# Sequence changes in a minibinder against the flagellar protein FliT

The target was the flagellar protein FliT from a Verrucomicrobiales bacterium.

Target sequence: MKPPVEESHQDHLSSLQEWQRLTNAETLAIEAGHWDELAQLHTAKGDLKSQMECQDFSSVDPKWKTEIVAGEERNRDLLQEKLDDLQLRLNEGTRSINNIQRVHRAYGHQPLHERQTTPIWHQVT

Starting binder sequence: QPLSIEERYAERRRYRREASQIARLMVAQAIRDITFIERLGGGDDEGVLYWLLPLIRAARRALRQ

In silico complex, binder last:
């Protein structure tokens, strides 16, 4: 059984605490590479943000802002890390494919169509 | 157990798809955070904006490709 949302004197803190809980869940999803789960958590945090738009946070301890910012920065850095790792794997895979094609060319007729020359972002769209 | 060249192409396509998904999530987070963090403090000392805006631009550039 959950505490009622109706405890009005706790509404601001309750919302900030839930934000941090969701942020911690996002960190776990990023670390595990569970991208659909991360998308669901983004939706939940967006809904929470919308609920909080009517609230006044001027009396809230500034430490909450500092901690929220730190959590978002940590998750951004983790996402960048995952993206960088994928780019390294893509670069290694491209080199491996090119090396296989070079060996095949040395032993016989080779297709000209096997070259890979553009970055992944350019090709995906 | 080495992968065939076809399997290596398929693996690379899967990595490209995953990277695109991460880039979209990074953009979504940055947009949400800019507007949310302004709400929390109301002040102009918003270091997060300075750090998140370049990320939004880079991720949007990556997604447009």
């Amino acid at each position: 059984m959950k505490p009622p949302v109706e405890e009005s004197h706790q509404d601001h803190l309750s919302s900030l605490q839930e934000w941090q809980r969701l942020t911690n869940a996002e960190t776990l999803a990023i670390e595990a590479g569970h991208w659909d789960e991360l998308a669901q958590l983004h939706t939940a945090k967006g809904d929470l943000k919308s609920q909080m738009e009517c609230q006044d946070f001027s009396s809230v301890d500034p430490k909450w802002k500092t901690e929220i910012v730190a959590g978002e920065e940590r998750n951004r850095d983790l996402l960048q890390e995952k993206l960088d790792d994928l780019q390294l794997r893509l670069n290694e895979g491209t080199r491996s494919i090119n090396n296989i094609q070079r060996v095949h060319r040395a032993y016989g007729h080779q297709p000209l169509h096997e070259r890979q020359t553009t970055p992944i972002w350019h090709q995906v769209t | 157990q080495p992968l065939s060249i076809e399997e290596r192409y398929a693996e690379r396509r899967r990595y490209r798809r995953e990277a695109s998904q991460i880039a979209r999530l990074m953009v979504a987070q940055a947009i949400r955070d800019i507007t949310f963090i302004e709400r929390l403090g109301g002040g102009d000392d918003e270091g997060v904006l300075y750090w998140l805006l370049p990320l939004i631009r880079a991720a949007r550039r990556a997604l447009r490709q």

No binding was measured for anything described here: the structures and the effects of every change are computed predictions.

## R to F at position 39 and L to Y at position 52

R to F at position 39 with L to Y at position 52 in the binder: predicted to be on par with the current lead, here the starting design, which stayed in place. R39, on helix 1, had hydrogen-bonded to the backbone of the target's E53. F39 gave up that bond and lay against M52, E53 and F57 instead. On helix 2, L52 had touched nothing steadily, and Y52 only grazed E72. The new apolar contacts may have roughly offset the lost hydrogen bond.

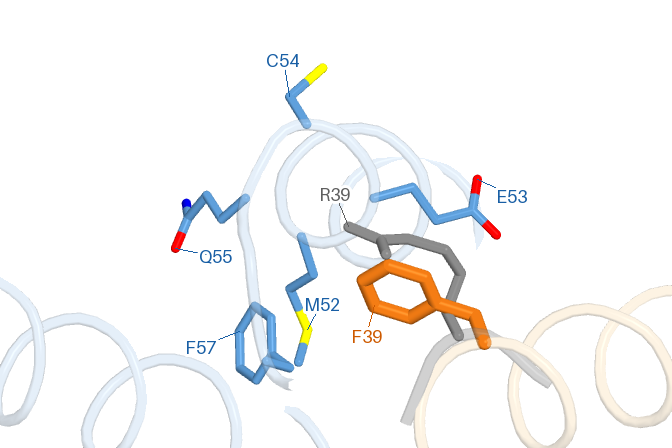
Close-up of R to F at position 39, with the old side chain in gray, the new one in orange and target residues including M52, E53 and F57 in blue. Each close-up shows one of several predicted models, with close polar atoms joined by dashes; the text goes by what most predictions agree on, which may be fewer bonds.

## D to N at position 33, R to I at position 39 and P to V at position 54

The variant with D to N at position 33, R to I at position 39 and P to V at position 54 looked like a better binder than the current lead, by prediction, and all three changes were carried forward. On helix 1, D33 had sat beside the target's E72, acid against acid; N33 hydrogen-bonded to that residue. I39 replaced the arginine's bond to the E53 backbone with contacts to K49, M52, E53 and F57. On helix 2, V54 met R76, where P54 had met nothing. Relief of the charge repulsion at E72 probably helped, but the three changes were not separated.

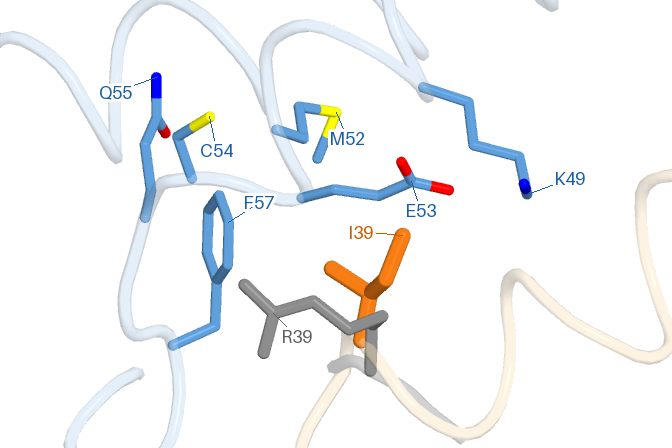
Close-up of R to I at position 39, with target residues including K49, M52, E53 and F57.

## S to Y at position 4, R to V at position 8 and A to G at position 19

The variant with S to Y at position 4, R to V at position 8 and A to G at position 19, scored against the target, showed no change in predicted affinity, and the current lead was kept. Y4, in the loop before helix 1, found no steady partner, as S4 had not. R8 had hydrogen-bonded to the target's S96 and touched I97 and I100; V8 lost the bond but rested on G93, S96 and I97. G19 kept only a faint touch on L83 and L86. The apolar contacts of V8 may have made up for the missing bond.

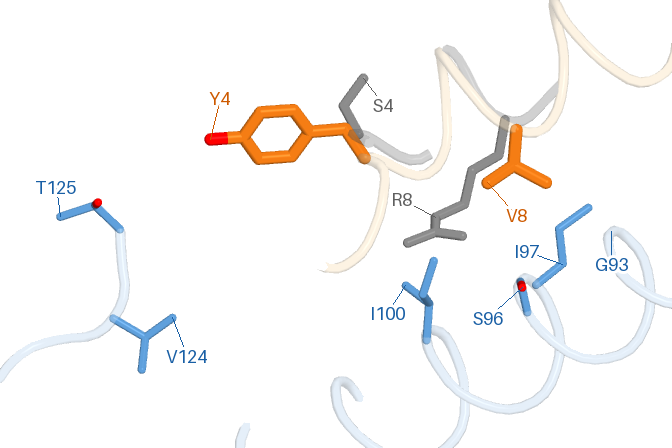
Close-up of S to Y at position 4 and R to V at position 8, with target residues including G93, S96, I97 and I100.

## Y to F at position 9, M to R at position 26 and Y to F at position 50

Owing to Y to F at position 9, M to R at position 26 and Y to F at position 50, the complex was predicted to weaken greatly, and the current lead stood. F9 stayed against the target's I97 but lost the hydrogen bond to Q101. F50, on helix 2, likewise lost a bond to R76, along with contact to E73. R26 still lay on L79 and Q80 and gained a bond to Q80. Elsewhere, Q29 lost its hydrogen bonds to E72. The combined loss of polar contacts is a likely cause, though no single change can be blamed.

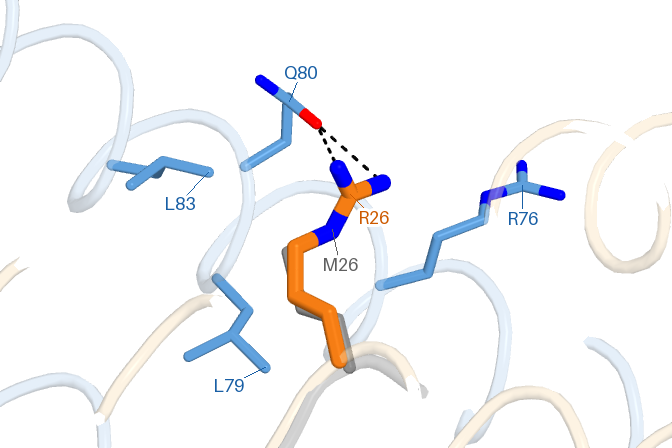
Close-up of M to R at position 26, with target residues including R76, L79 and Q80.

## I to T at position 39 and L to M at position 40

When I to T at position 39 and L to M at position 40 were introduced, the complex with the target was predicted to be weaker, so the current lead remained. I39 had covered the target's K49, M52, E53 and F57, near the end of helix 1; T39 kept only E53. M40 exchanged K65 and I68 for F57. Threonine is smaller and more polar than isoleucine, which may explain the thinner cover at position 39.

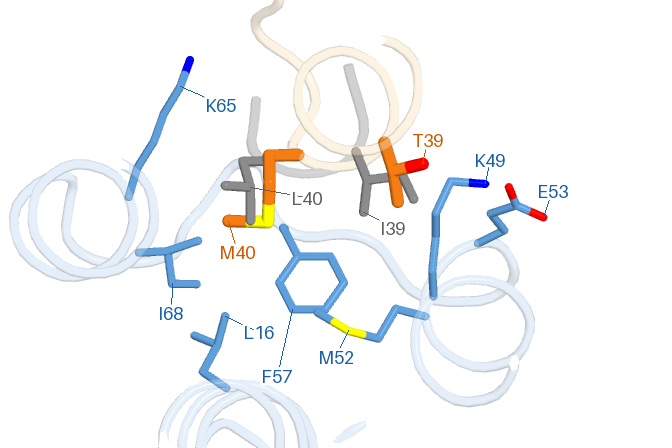
Close-up of I to T at position 39 and L to M at position 40, with target residues including M52, F57, K65 and I68.

## I to T at position 5 and L to F at position 40

For the variant with I to T at position 5 and L to F at position 40, the predicted binding affinity held steady, and the current lead did not change. I5, near the start of helix 1, had touched the target's I100, while T5 touched nothing steadily. F40 moved from K65 and I68 to V69 and E72. R8 lost its bond to S96, but R12 gained one to the backbone of L90. These gains and losses may simply have balanced.

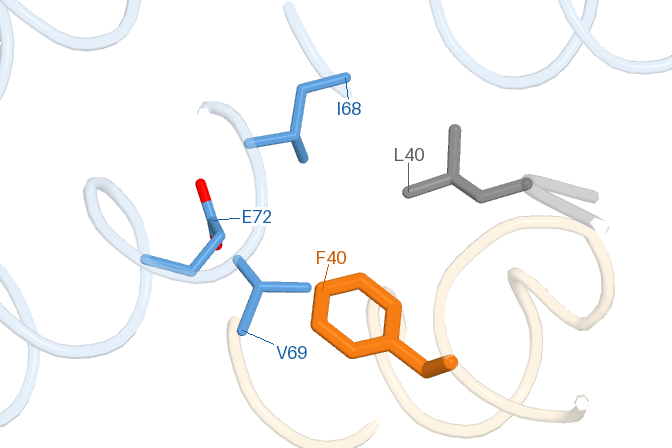
Close-up of L to F at position 40, with the old binder laid onto the new pose and the target's I68, V69 and E72 drawn.

## F to Y at position 36 and L to F at position 40

F to Y at position 36 with L to F at position 40 in the binder: predicted to be a poorer binder than the current lead, which was retained. F36, on helix 1, had lain among the target's W19, K49, M52 and I68; Y36 lost M52. F40 kept K65 and I68 and added L16 and M52. R32 also lost its salt bridge with E26. The added hydroxyl of tyrosine may have suited this largely apolar pocket poorly.

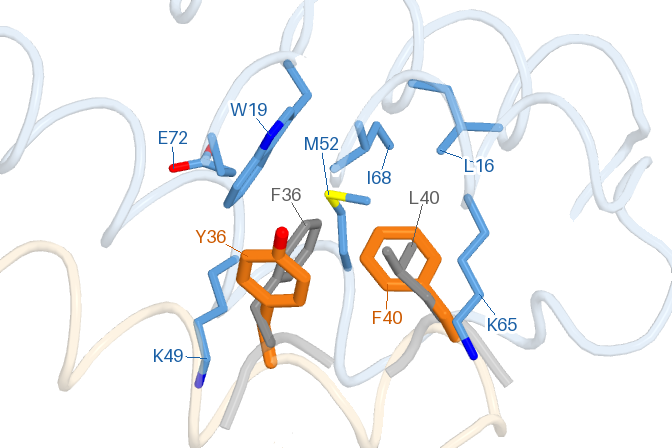
Close-up of F to Y at position 36 and L to F at position 40, with target residues including W19, K49, M52 and I68.

## R to M at position 16 and R to K at position 32

The variant with R to M at position 16 and R to K at position 32 looked like a worse binder than the current lead, by prediction, and was not carried forward. M16 kept the arginine's contact with the target's L90. The larger difference was at R32, midway along helix 1, which had paired with both E26 and E72 and covered W19 and K45. K32 touched only H42 and K45. Lysine kept the positive charge but formed neither salt bridge, a plausible reason for the decline.

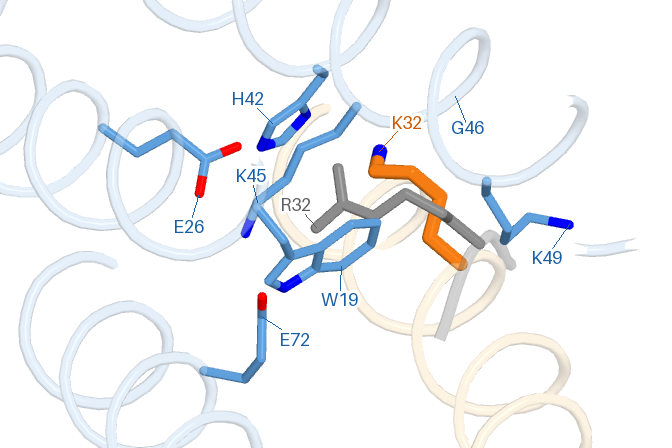
Close-up of R to K at position 32, with target residues including W19, E26, K45 and E72.

## Y to M at position 9 and E to W at position 18

The variant with Y to M at position 9 and E to W at position 18, scored against the target, showed a loss in predicted affinity, and the current lead held. M9 stayed on the target's I97 without the hydrogen bond to Q101. On the same helix, E18 had hydrogen-bonded to W35 while touching W35 and L86; W18 kept both contacts but not the bond. L25 also lost W35. The bulkier aromatic side chain apparently did not repay the lost polar contact, although both changes may have contributed.

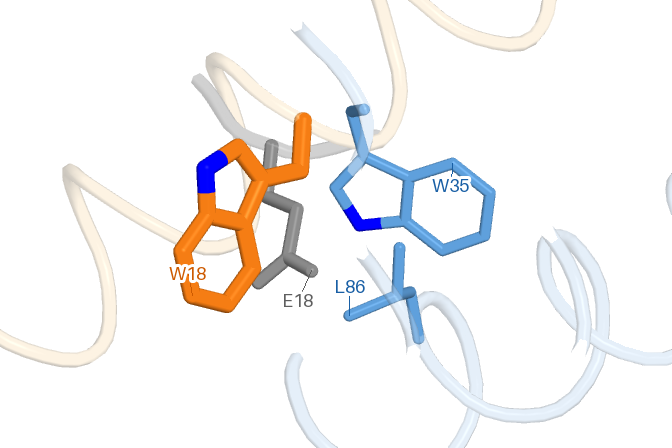
Close-up of E to W at position 18, with the target's W35 and L86.

## I to L at position 5, R to L at position 12 and Y to L at position 50

Owing to I to L at position 5, R to L at position 12 and Y to L at position 50, the complex was predicted to weaken, and the current lead was unchanged. L5 shifted from the target's I100 to I97. R12 had touched L90 and hydrogen-bonded to T94; L12 gained G93 and I97 but could not make the bond. L50 merely brushed E73 and R76, where Y50 had bonded to R76. Leucine cannot replace side-chain hydrogen bonds, which may account for the loss.

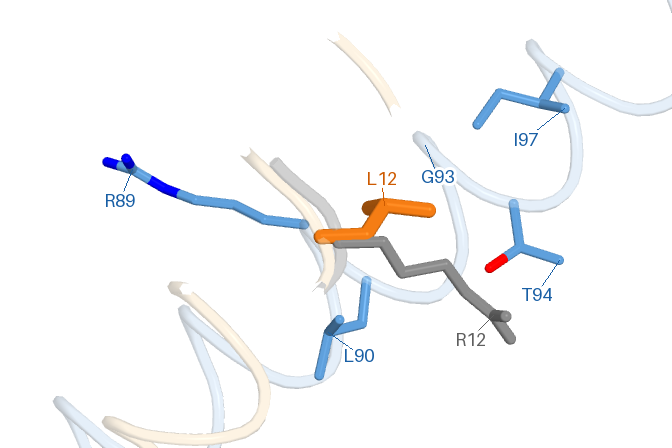
Close-up of R to L at position 12, with target residues including L90, G93, T94 and I97.

## I to M at position 39 and Y to Q at position 50

When I to M at position 39 and Y to Q at position 50 were introduced, the complex with the target was predicted to be no different, and the current lead stayed. M39 kept the target's M52 and E53 but lost K49 and F57. Q50 had only slight contact with E73 and R76 and lacked the tyrosine's bond to R76. Methionine is still apolar, which may be why position 39 tolerated it.

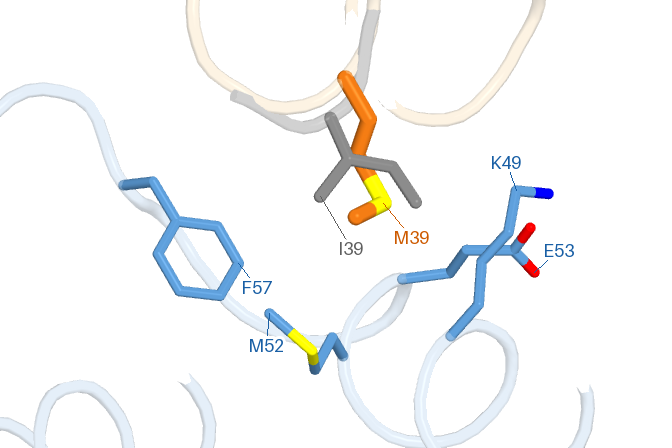
Close-up of I to M at position 39, with the target's K49, M52, E53 and F57.

## Y to L at position 15 and L to E at position 40

For the variant with Y to L at position 15 and L to E at position 40, the predicted binding affinity declined, and the current lead was kept. L15, on the first half of helix 1, held the target's R89 and L90 but lost L86. E40 gave up K65 and I68 for a faint touch on V69. An acidic side chain is a poor match for an apolar contact such as I68, which may have mattered, though the change at position 15 could also have contributed.

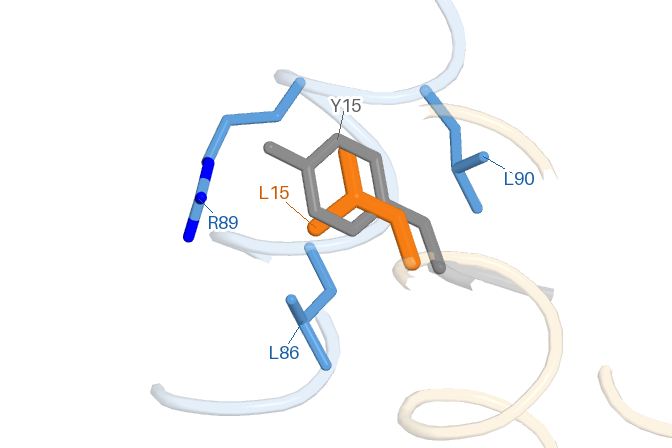
Close-up of Y to L at position 15, with the target's L86, R89 and L90.

## F to M at position 36 and G to Q at position 47

F to M at position 36 with G to Q at position 47 in the binder: predicted to be a better binder than the current lead. Both changes were carried forward. M36 kept the target's W19, K49 and M52 and lost only I68. At the start of helix 2, G47 had made no steady contact, whereas Q47 touched V69 and hydrogen-bonded to E73. Glycine has no side chain to offer, so the new glutamine contacts may have helped, but the two changes were not tested apart.

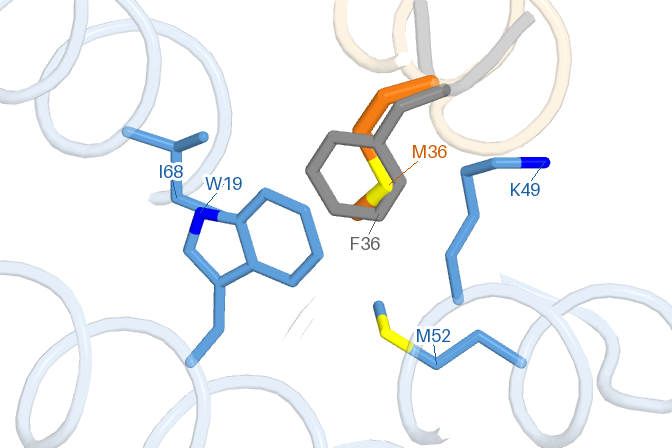
Close-up of F to M at position 36, with the target's W19, K49, M52 and I68.

## R to L at position 24 and A to D at position 28

The variant with R to L at position 24 and A to D at position 28 looked like neither a better nor a worse binder than the current lead, by prediction, and the lead was retained. Neither R24 nor L24 had a steady partner. A28, on helix 1, had grazed the target's H42, and D28 hydrogen-bonded to it. Q47 lost its contact with V69, which may have offset that gain.

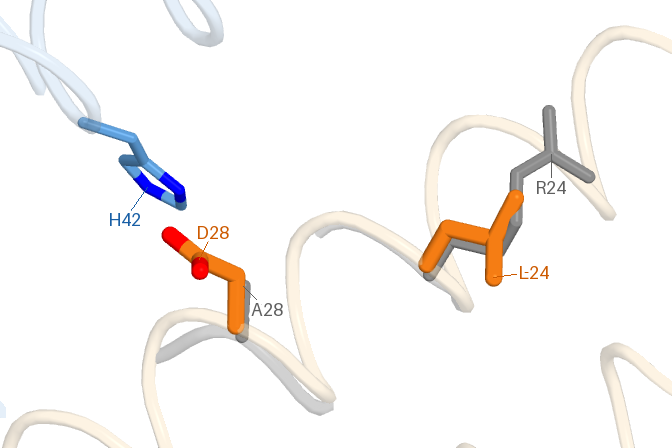
Close-up of R to L at position 24 and A to D at position 28, with the target's H42.

## Q to M at position 1 and A to D at position 28

The variant with Q to M at position 1 and A to D at position 28, scored against the target, showed no change in predicted affinity, so the current lead remained. Position 1, in the loop before helix 1, was without a steady contact before and after. This time D28 only skimmed the target's H42, with no hydrogen bond, so the bond seen in the previous variant was not a dependable feature. With so little altered, a level result was unsurprising.

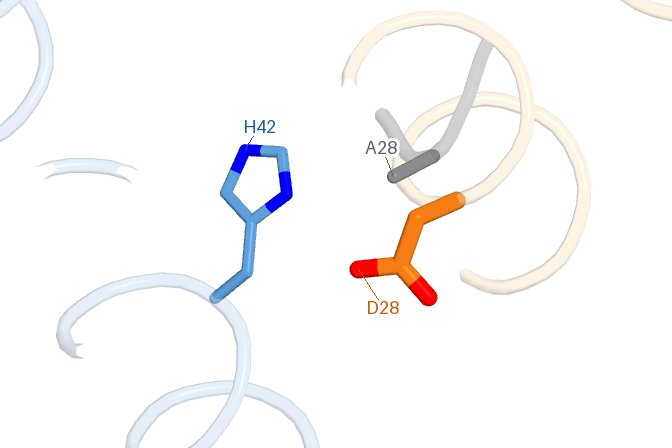
Close-up of A to D at position 28, with the target's H42.

## I to W at position 5 and Y to I at position 15

Despite I to W at position 5 and Y to I at position 15, the complex was predicted to stay intact as before, and the current lead did not change. W5 lost the isoleucine's contacts with the target's I97 and I100. I15 kept all of the tyrosine's partners: L86, R89 and L90. Y9 lost its bond to Q101, while R12 gained one to the backbone of L90. The apolar isoleucine seemingly served well enough at position 15.

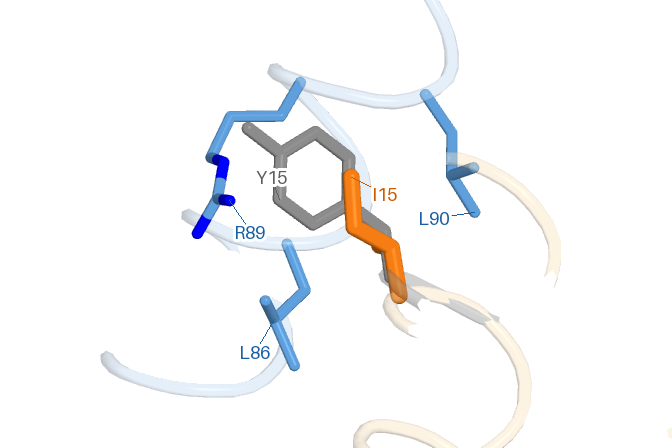
Close-up of Y to I at position 15, with the target's L86, R89 and L90.

## R to Y at position 32 and Q to M at position 47

When R to Y at position 32 and Q to M at position 47 were introduced, the complex with the target was predicted to be weaker, and the current lead stood. Y32 still touched the target's W19 and K45 and hydrogen-bonded to E26, K45 and E72, but the salt bridges to the two acids were gone. M47 kept V69 and lost the bond to E73. Tyrosine carries no positive charge to set against E26 and E72, a probable part of the loss.

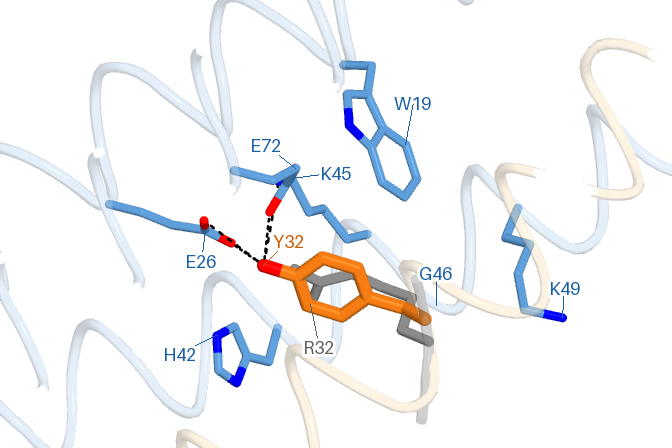
Close-up of R to Y at position 32, with target residues including W19, E26, K45 and E72.

## Q to R at position 21, T to D at position 35 and R to D at position 57

For the variant with Q to R at position 21, T to D at position 35 and R to D at position 57, the predicted binding affinity held steady, and the current lead was kept. On helix 1, R21 turned a hydrogen bond with the target's D36 into a salt bridge, and D35 did the same with K49 but came near the acidic E53. On helix 2, D57 removed a like charge near R76 and barely reached Q80. The contacts do not show why these seemingly favorable pairings brought no gain.

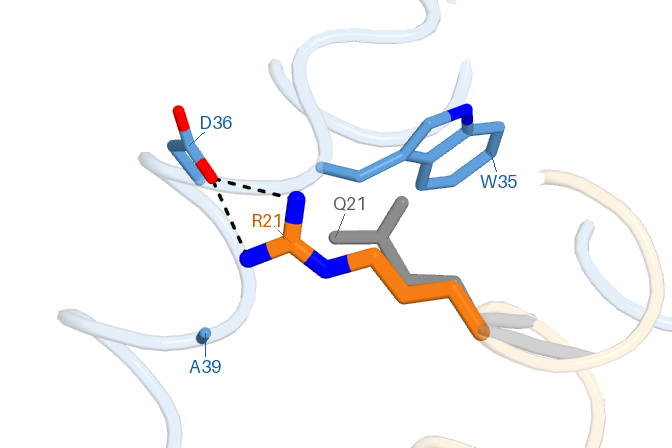
Close-up of Q to R at position 21, with the target's W35, D36 and A39.

## Q to R at position 21 and T to D at position 35

Q to R at position 21 with T to D at position 35 in the binder: predicted to be on par with the current lead, which again stayed. Both salt bridges, to the target's D36 and K49, formed as before. R57 was left in place here, so its change to D had made no visible difference. R8 lost contact with S96 and L40 with K65, which may have offset the new charge pairs.

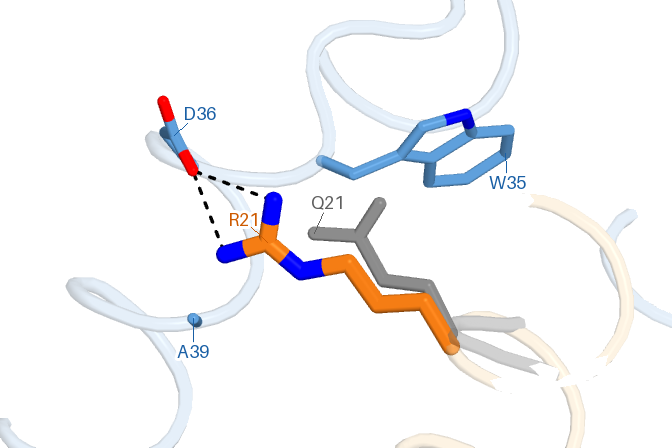
Close-up of Q to R at position 21, with the target's W35, D36 and A39.

## The best design

The best design was the lead carrying N33, I39, V54, M36 and Q47. It was predicted to bind far better than the starting design.

Final binder sequence: QPLSIEERYAERRRYRREASQIARLMVAQAIRNITMIEILGGGDDEQVLYWLLVLIRAARRALRQ

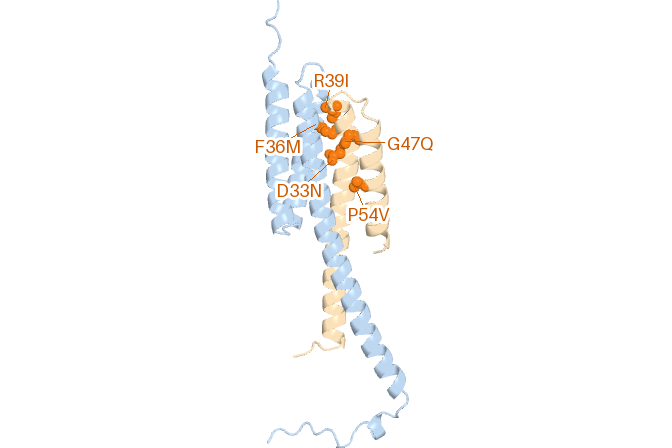
The whole final complex, with the target in pale blue, the binder in pale orange and the side chains that differ from the start as orange spheres.

## What this target wants from a binder

The predictions favored a long first helix carrying most of the interface, with a second helix adding contacts around the target's E72, E73 and R76.

The clearest polar demand was at position 32. Arginine paired with E26 and E72 there, and both lysine and tyrosine appeared in weaker variants, though always beside another change. At position 33, neutral asparagine looked preferable to an acid next to E72. E18, bonded to W35, also seemed worth keeping, on the evidence of one mixed variant.

Positions 36, 39 and 40 faced a largely apolar region around W19, M52, F57 and I68. Methionine at 36 and isoleucine at 39 belonged to improved designs, and methionine at 39 was tolerated. Threonine at 39, tyrosine at 36 and glutamate at 40 all came in weaker variants. Phenylalanine at 40 gave mixed results. Position 15 accepted isoleucine, which kept L86 in contact; leucine, which lost it, came in a weaker variant.

On the second helix, glutamine at 47 and valine at 54 filled places that had lacked steady contacts, and both arrived with improvements. Tyrosine at 50 bonded to R76, yet glutamine was tolerated there, so that bond did not look essential.

Positions 5, 8, 21, 28, 35 and 57 each tolerated at least one marked change. Extra charge pairs at 21 and 35 brought no predicted gain. The predictions thus favor keeping R32, covering the apolar region with apolar side chains, and avoiding acids beside E72. Because most changes were tested together, these remain inferences about positions rather than proven effects of single residues.